# Refining a nanobody against a bacterial putative pre-16S rRNA nuclease

Target, the putative pre-16S rRNA nuclease: MKRILGIDWGEKKMGVSVSDLLHITASGVGVFYGDKEEKMKKIGELIKKYDVEKIVLGLPISLSGKIENQGKMTLEIKDEIEERFKIKIELIDERFTSKISKDKFSYEKKKGLKIKQKKIEDDVSSAIIILNSYLSRLR

Starting nanobody (VHH): DVQLVESGGGVVQPGGSLRLSCVASGYISSGDSMGWYRQAPGKEREKVAHILAYGYTTYADSAKGRFTISRDESKNTVYLQMNSLRPEDTAAYYCRASITDVAEEYWGQGTLVTVSS

Computed backbone of the complex, before any changes:
């Protein structure tokens, strides 16, 4: 099987994760900075490097269910990725990814685990959580 | 497979209006996009207006305020209402659909719009 790429797209940066060949686990690839064109080039490189068949893209939606500026940007990026690379894209509603991250964060805290570098790890962690949300649905 | 059939093109005077229609055969879901490109003689094809996933609409700067894209899901049809037409709007107009589940795009045959002074 080919791999699946998870993307958390932002205005200045994007977090990226990748699946294993069995579509069971997600691991971090990195955080990439730049304008839209630089990030698009990186996506093309990663598609080739990992032999990617599908991209899973986080869709920011407000708690009211309204798609605001960040979500609108994500929808435009989805259309552009599809046009450039002719690759399948799945959107993952991010309203529930924050809850999952917070629950995992609280669980680790209760077990005496240290909570460090939360802000920096959120970008990569978000991409991993987005991809894991998709992979868990394949079961 | 999706097939797209455009209609509504024609000849109109500057300041006039036209409504383009694109009827799709086959399934179009909320995650897919449909819209319009145009190509004037000797120029590259350019985006005009699109309905993206979840119904979000986008417009090229040249179309904003004059063109309106809409969808009638019961007829599986996308419309482009073009008002205040100018000679520079003269082009072949193409319907495009991008189907996410199969990573395919489909194009219509085009409909000609001529704005003559």
């Amino acid at each position: 099987m080919k791999r699946i790429l998870g993307i958390d797209w932002g205005e200045k940066k994007m977090g990226v994760s990748v699946s294993d060949l069995l579509h069971i686990t997600a691991s971090g690839v990195g955080v990439f900075y730049g304008d839209k064109e630089e990030k698009m080039k990186k996506i093309g490189e990663l598609i080739k490097k990992y032999d990617v068949e599908k991209i899973v893209l986080g869709l920011p939606i407000s708690l009211s269910g309204k798609i605001e500026n960040q979500g609108k940007m994500t929808l435009e990026i989805k259309d552009e990725i599809e046009e450039r690379f002719k690759i399948k894209i799945e959107l993952i509603d991010e309203r529930f990814t924050s809850k999952i991250s917070k629950d995992k964060f609280s669980y680790e805290k209760k077990k005496g685990l240290k909570i460090k570098q939360k802000k920096i790890e959120d970008d990569v962690s978000s991409a991993i959580i987005i991809l894991n949300s998709y992979l868990s649905r394949l079961r | 497979d999706v097939q797209l059939v455009e209609s509504g093109g024609g000849v109109v005077q500057p300041g006039g209006s036209l409504r383009l229609s694109c009827v799709a055969s086959g399934y179009i879901s909320s995650g897919d996009s449909m819209g319009w490109y145009r190509q004037a003689p000797g120029k590259e094809r350019e985006k005009v207006a699109h309905i993206l996933a979840y119904g979000y609409t986008t417009y090229a700067d040249s179309a904003k305020g004059r063109f309106t894209i809409s969808r009638d899901e019961s007829k599986n049809t996308v419309y482009l209402q073009m008002n205040s037409l100018r000679p520079e709007d003269t082009a072949a107009y193409y319907c495009r659909a991008s189907i996410t589940d199969v990573a395919e795009e489909y194009w219509g045959q085009g409909t000609l719009v001529t704005v003559s002074s």

The site on the target combines a helical face (K72, L75, E76, K78, D79, E82, E83), strand residues (L59, I89, E90, L91) and loop residues (I61, I67, K86, I87, K88). Numbering is sequential along each chain and follows no antibody scheme.

Every structure and binding effect described here is computed, not measured. Each mutant is built on and compared with the template, meaning the best design so far. Mutations are always in the binder. The first template is the starting nanobody, which has no reliably predicted position on the target.

## 1. A103P

Under A103P, the predicted affinity of this binder moves downward. Proline stiffens the CDR3 backbone and removes a hydrogen-bond donor, but neither version docks reliably, so no contact explains the decline. The template keeps A103.

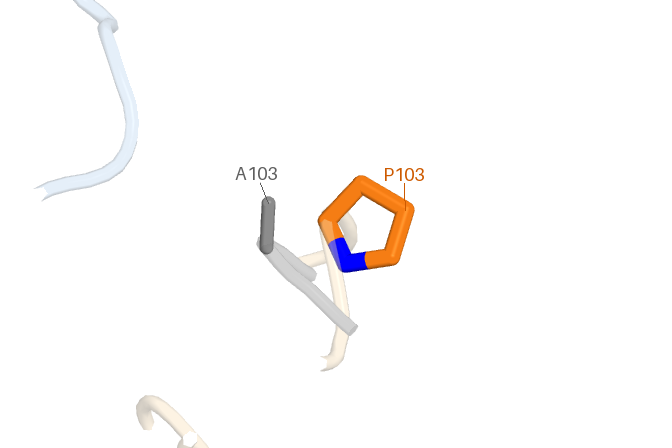
A103P, with the old binder laid onto the new pose, the old side chain in gray and the new in orange; target residues, blue in these close-ups, are too distant to appear. Here and below, any dashes link polar atoms that lie close in one sampled model; some don't hold up in repeat predictions, and the text doesn't count them.

## 2. A53K

When you put A53K into the binder, predicted affinity for the target falls. A small CDR2 side chain becomes long and positive. The placement remains uncertain, leaving the cause unknown, and A53 stays.

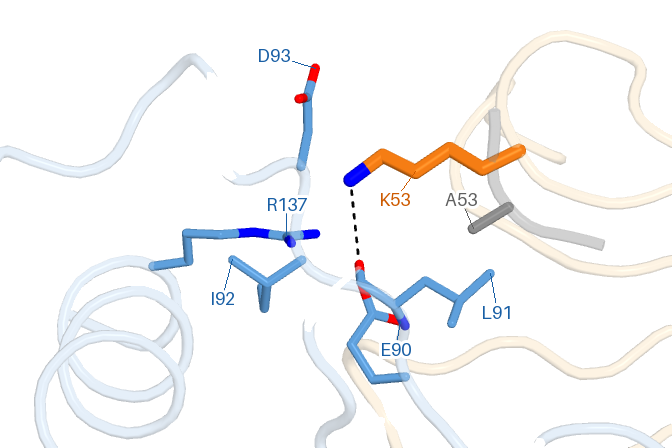
A53K, with the old binder laid onto the new pose, shown with target E90, L91, I92, D93 and R137.

## 3. T100S

The T100S variant is a keeper, predicted to bind the target better. The binder now takes up a well-defined position, in which S100 of CDR3 hydrogen-bonds to target K78 and E82. A hydroxyl can both accept a bond from lysine and donate one to glutamate. Threonine has the same group, so its extra methyl may hinder the fit or bias the loop's shape. This mutant becomes the template.

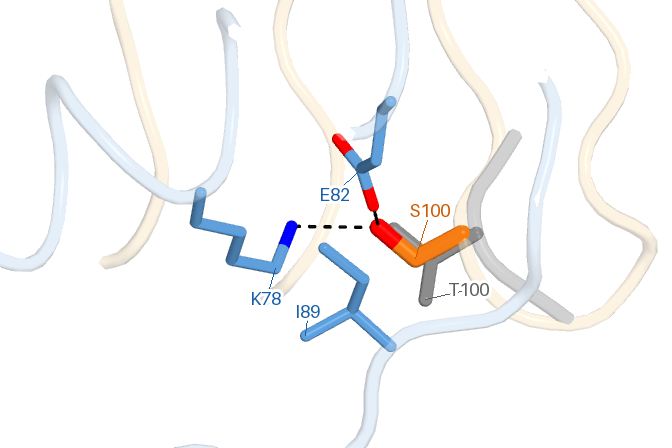
T100S with target K78, E82 and I89.

## 4. T58I/I99V

The T58I/I99V variant's predicted engagement with the target fades sharply. In the template, T58 of CDR2 rests against target E76, while I99 of CDR3 makes no lasting contact. The mutant has no dependable docking. Isoleucine may be a poor neighbour for the carboxylate, or valine may support the loop less well. Neither mutation is kept.

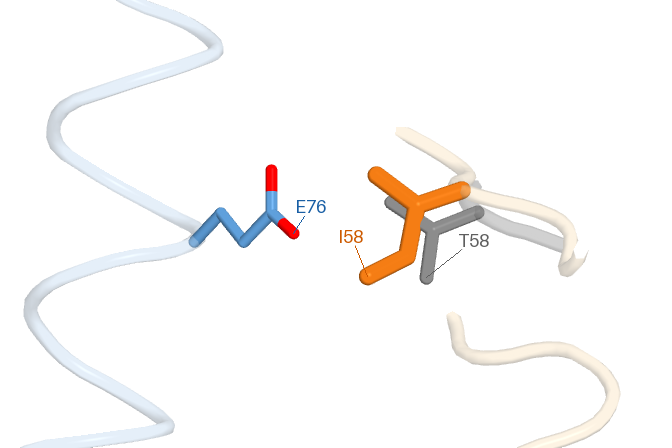
T58I with target E76.

## 5. L52E/Y56T

For L52E/Y56T, the model expects binding to fall steeply. Both positions are in CDR2. Binder L52 lies against target L75, E76 and D79, and binder Y56 covers target K72, L75 and E76, with a hydrogen bond to E76. The mutant loses its defined placement. Glutamate would bring negative charge beside two acids, and threonine would cover less of the helix, so either could be responsible. The template stands.

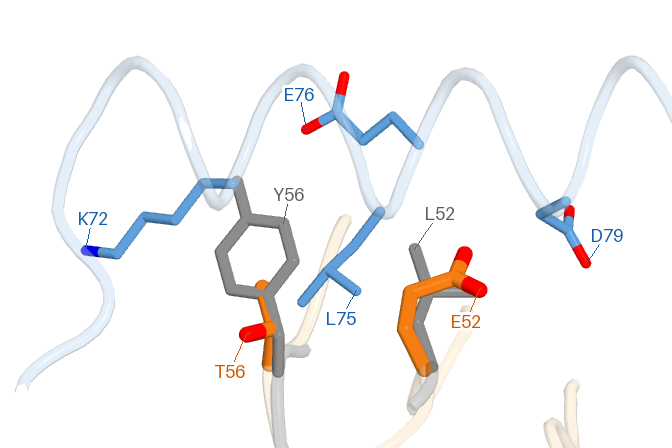
L52E/Y56T laid onto the earlier design's pose, with target K72, L75, E76 and D79.

## 6. G31L/S98D

Under G31L/S98D, predicted affinity moves far downward. G31 in CDR1 hydrogen-bonds through its backbone to target K78, and S98 in CDR3 grazes target E82. The mutant cannot be placed with confidence. Aspartate may repel E82, and leucine may crowd a spot that suits glycine, but their effects cannot be separated. Both are discarded.

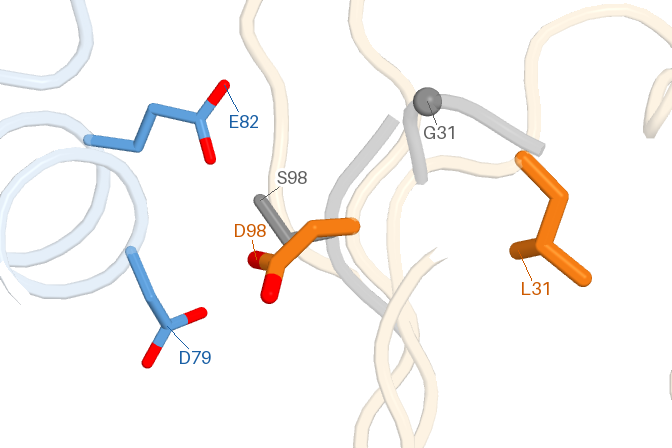
G31L/S98D laid onto the earlier design's pose, with target D79 and E82.

## 7. Y56L/S98W

When you put Y56L/S98W into the binder, predicted affinity rises. L56 still covers target K72, L75 and E76, although tyrosine's hydrogen bond is gone. W98 turns a glancing contact into a substantial one, lying against target E82 and K86 and hydrogen-bonding to E82. Tryptophan suits such neighbours because its broad ring can cover their carbon chains while its NH donates a bond.

There are costs: binder S33 loses a hydrogen bond to target D79, and binder R96 loses its salt bridge to D79 and now sits near the like-charged target K86. The new contacts plausibly outweigh these losses, though neither mutation can take sole credit. Both enter the template.

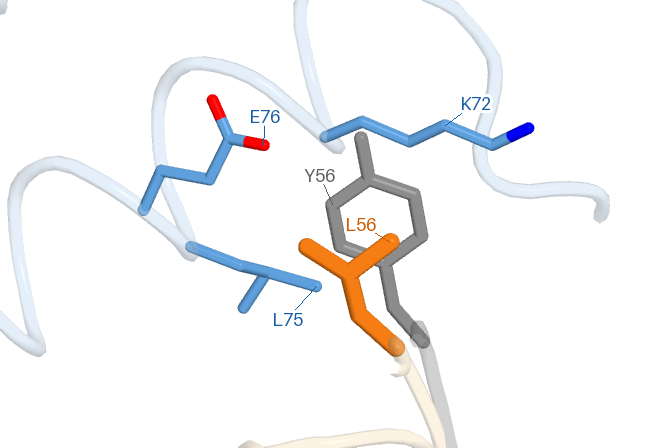
Y56L with target K72, L75 and E76.

## 8. G31Y/V102W

The G31Y/V102W variant is one to drop, predicted to bind much worse. Y31 preserves the backbone bond to target K78 and adds nothing. In CDR3, V102 brushes target K88, whereas W102 finds no steady partner, and neighbouring binder A103 loses its contact with target I87. The added bulk may displace this stretch of the loop. The template is unchanged.

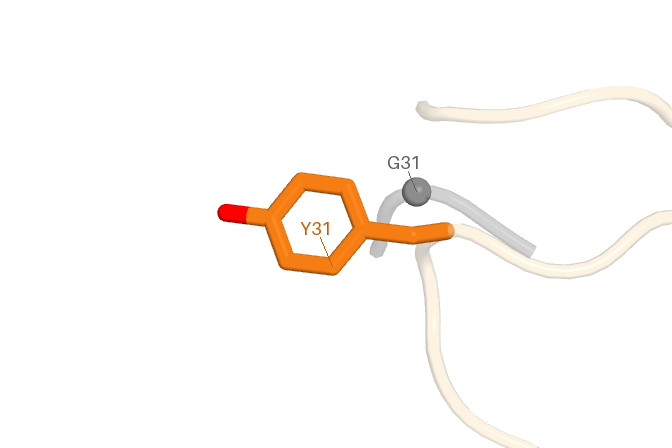
G31Y, with no target residue near enough to be drawn.

## 9. Y54F

The Y54F variant's predicted engagement with the target fades. Y54 of CDR2 occupies a hydrophobic patch formed by target L59, I67, L75 and L91. Phenylalanine keeps the first three contacts but no longer reaches L91. Only a hydroxyl is removed, which suggests that reach or a polar tip matters even on this oily surface. Y54 stays.

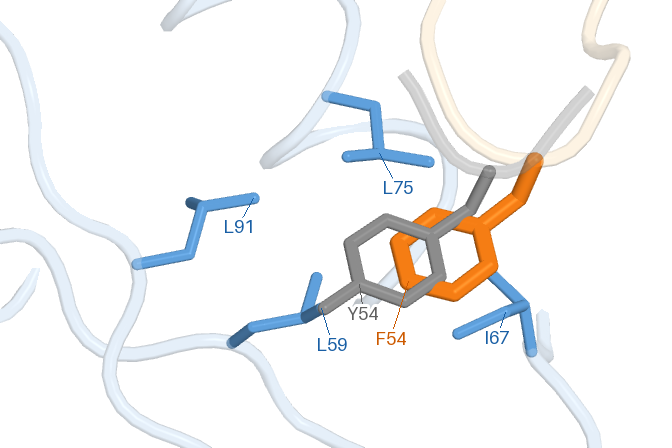
Y54F with target L59, I67, L75 and L91.

## 10. Y54K

For Y54K, the model expects binding to fall greatly. The binder no longer settles in one place. Lysine's narrow, flexible chain probably covers target L59, I67, L75 and L91 less well than a flat ring, and its compact charge is costly to shield from water. The template again keeps Y54.

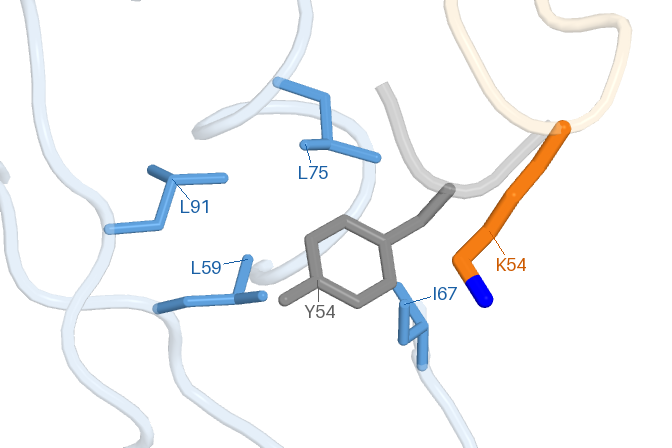
Y54K with target L59, I67, L75 and L91.

## 11. A53D/Y54N

Under A53D/Y54N, predicted affinity moves strongly downward. Binder A53 lightly contacts target L75, K78 and L91, next to the patch that binder Y54 covers. The mutant's placement is unreliable. Aspartate would put a charge beside two leucines, and asparagine is probably too short and polar to replace the ring. Neither is carried forward.

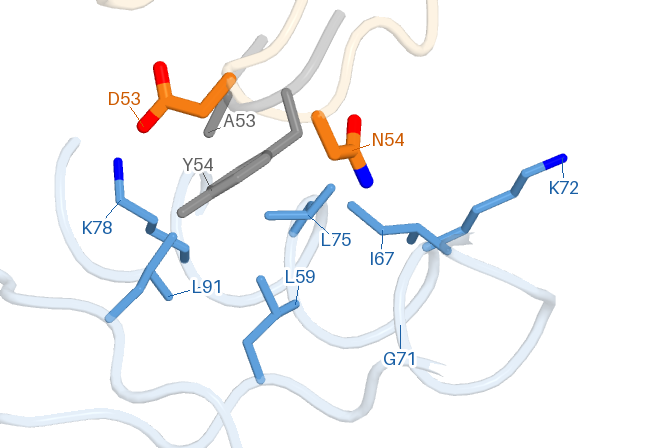
A53D/Y54N laid onto the earlier design's pose, with target L59, I67, G71, K72, L75, K78 and L91.

## 12. W98L/D101N

When you put W98L/D101N into the binder, predicted affinity falls a long way, and no clear docking remains. Leucine cannot supply W98's hydrogen bond to target E82 and offers less surface to target E82 and K86. D101 in CDR3 only skims target K88, so losing tryptophan is the likelier cause, though it is not isolated. The template stands.

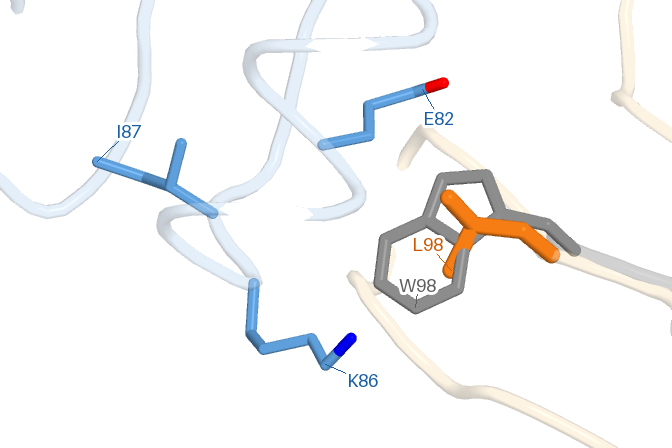
W98L with target E82, K86 and I87.

## 13. G31N

The G31N variant is a keeper, with better predicted binding. N31 retains the backbone bond to target K78, and its side chain adds hydrogen bonds to K78 and to the backbone of target I89. A small amide, able to donate and accept, appears well matched to these polar groups, which Y31's side chain does not engage. N31 joins the template.

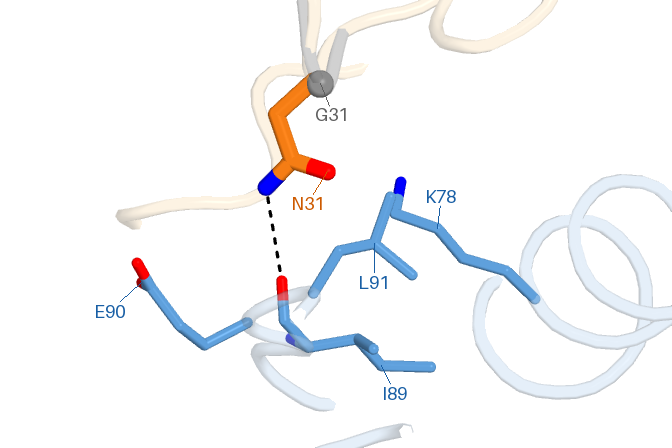
G31N with target K78, I89, E90 and L91.

## 14. L52D

The L52D variant's predicted engagement fades dramatically. L52 lies against target E76 and D79, and with aspartate there the binder has no trustworthy placement. Charge repulsion and lost nonpolar contact are the likely reasons. This single mutation also suggests that L52E could account for the result in mutant 5. L52 stays.

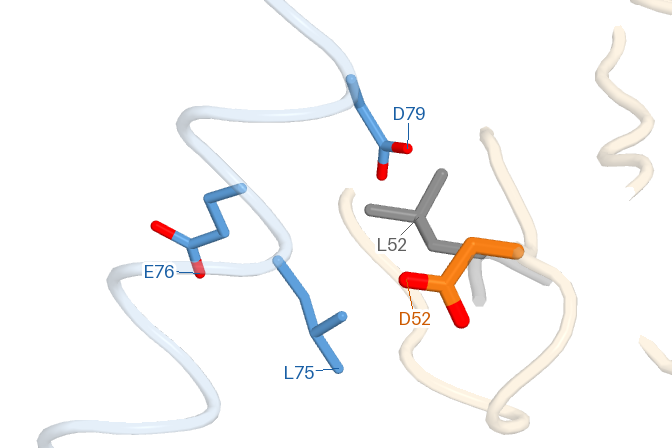
L52D with target L75, E76 and D79.

## 15. Y54R/D101S

For Y54R/D101S, the model expects binding to rise. R54 lies against target L59, I67 and L75 but misses L91. In the current template, binder D101 sits near the like-charged target E90; S101 removes that pairing and lightly touches target K88.

Relief of repulsion may therefore drive the gain. Arginine may also succeed where lysine does not because, like tyrosine, it combines length, a flat face and a polar end. Since F54 contacts the same target residues and fares worse than Y54, contacts alone do not settle the question. Both mutations enter the template.

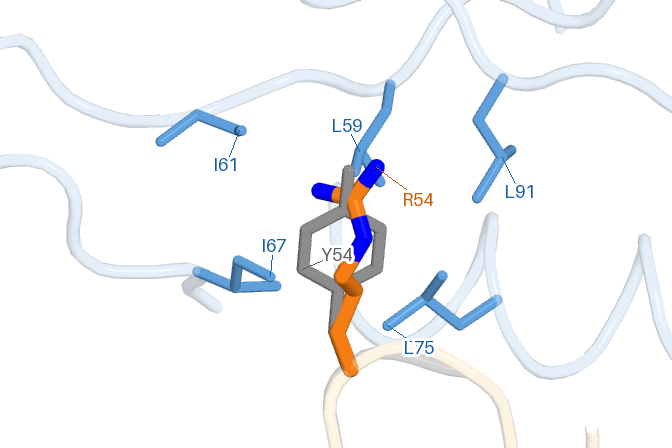
Y54R with target L59, I61, I67, L75 and L91.

## 16. L52F/R96N

Under L52F/R96N, predicted affinity moves far downward. N96 in CDR3 removes the positive charge near target K86 but makes no stable contact. The binder also docks differently: F52 meets target L21 and L22, whereas L52 meets E76 and D79. A ring may fit poorly against the helix, or arginine may help in ways its contacts do not show. Both mutations are rejected.

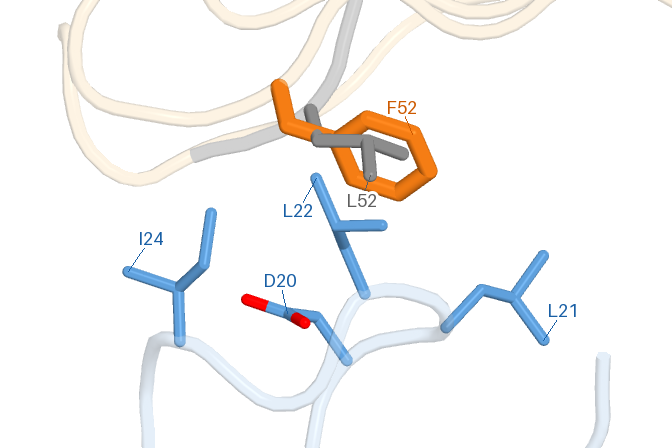
L52F, with the old binder laid onto the new pose, shown with target D20, L21, L22 and I24.

## 17. R54L/S101D

When you put R54L/S101D into the binder, predicted affinity falls. The shorter L54 keeps target I67 and L75 but loses L59, again suggesting that reach matters. D101, like serine, just brushes target K88. No close approach to target E90 appears this time, so repulsion is an uncertain explanation. R54 and S101 remain.

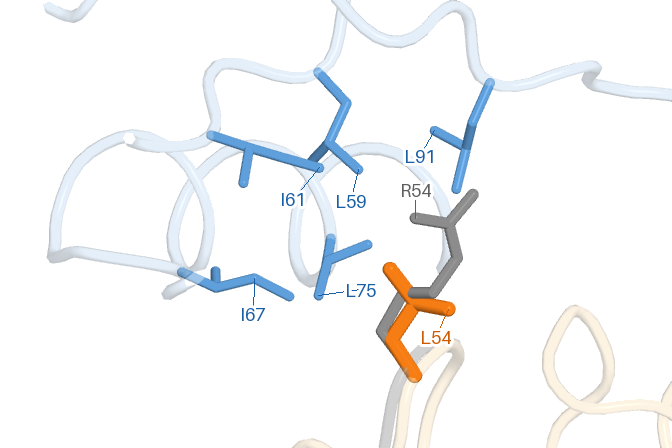
R54L with target L59, I61, I67, L75 and L91.

## 18. N31F/E105W

The N31F/E105W variant is one to drop, with far weaker predicted binding. In this template, N31 shows only its backbone bond to target K78, and E105 in CDR3 grazes target K86. The mutant has no settled placement. Phenylalanine may crowd position 31, while tryptophan removes a negative charge near a lysine. Either could matter, and neither is kept.

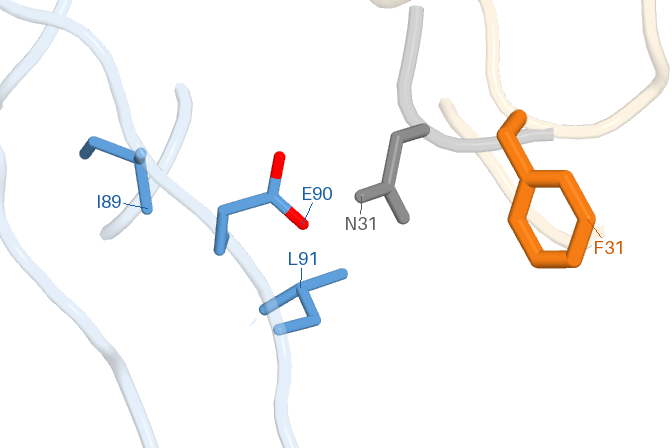
N31F laid onto the earlier design's pose, with target I89, E90 and L91.

## The best design

The best design is mutant 15, which carries G31N/Y54R/Y56L/S98W/T100S/D101S: DVQLVESGGGVVQPGGSLRLSCVASGYISSNDSMGWYRQAPGKEREKVAHILARGLTTYADSAKGRFTISRDESKNTVYLQMNSLRPEDTAAYYCRAWISSVAEEYWGQGTLVTVSS

Its predicted binding is far better than that of the starting nanobody, and its interface is modelled with confidence.

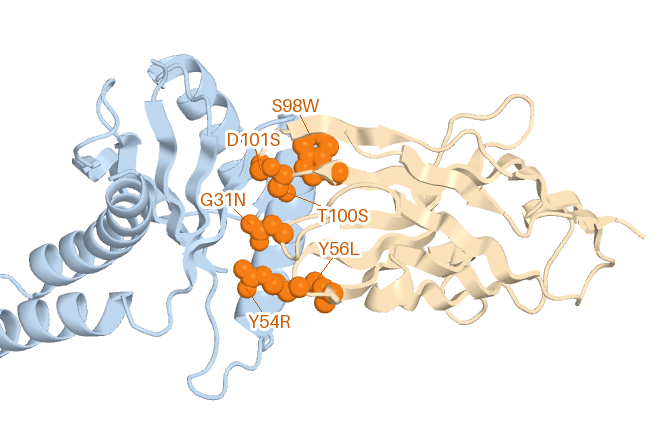
The final complex, with the target in pale blue, the binder in pale orange and side chains that differ from the start as orange spheres.

## What this target wants

The predictions favor nonpolar CDR2 side chains along the target helix: binder L52 against E76 and D79, binder A53 against K78, and binder L56 across K72, L75 and E76. Binder position 54 does best with a long, flat, polar-tipped residue, tyrosine or arginine, spanning target L59, I67 and L75.

Around target K78 and E82, they favor hydrogen bonding. Binder S100 links both residues, binder N31 holds K78 through its backbone, and binder W98 bonds to E82 while also covering K86. Binder A103 rests against target I87 and K88, and framework K47 forms salt bridges with target D79 and E83. Neutral serine at binder position 101 is favored, though only tested alongside changes at 54.

The predictions argue against an acid at binder position 52, and against lysine or phenylalanine at 54. With less certainty, because the mutations come in pairs, they also disfavor acids at 53 and 98, shorter side chains at 54, and bulky residues at 31, 52 and 102.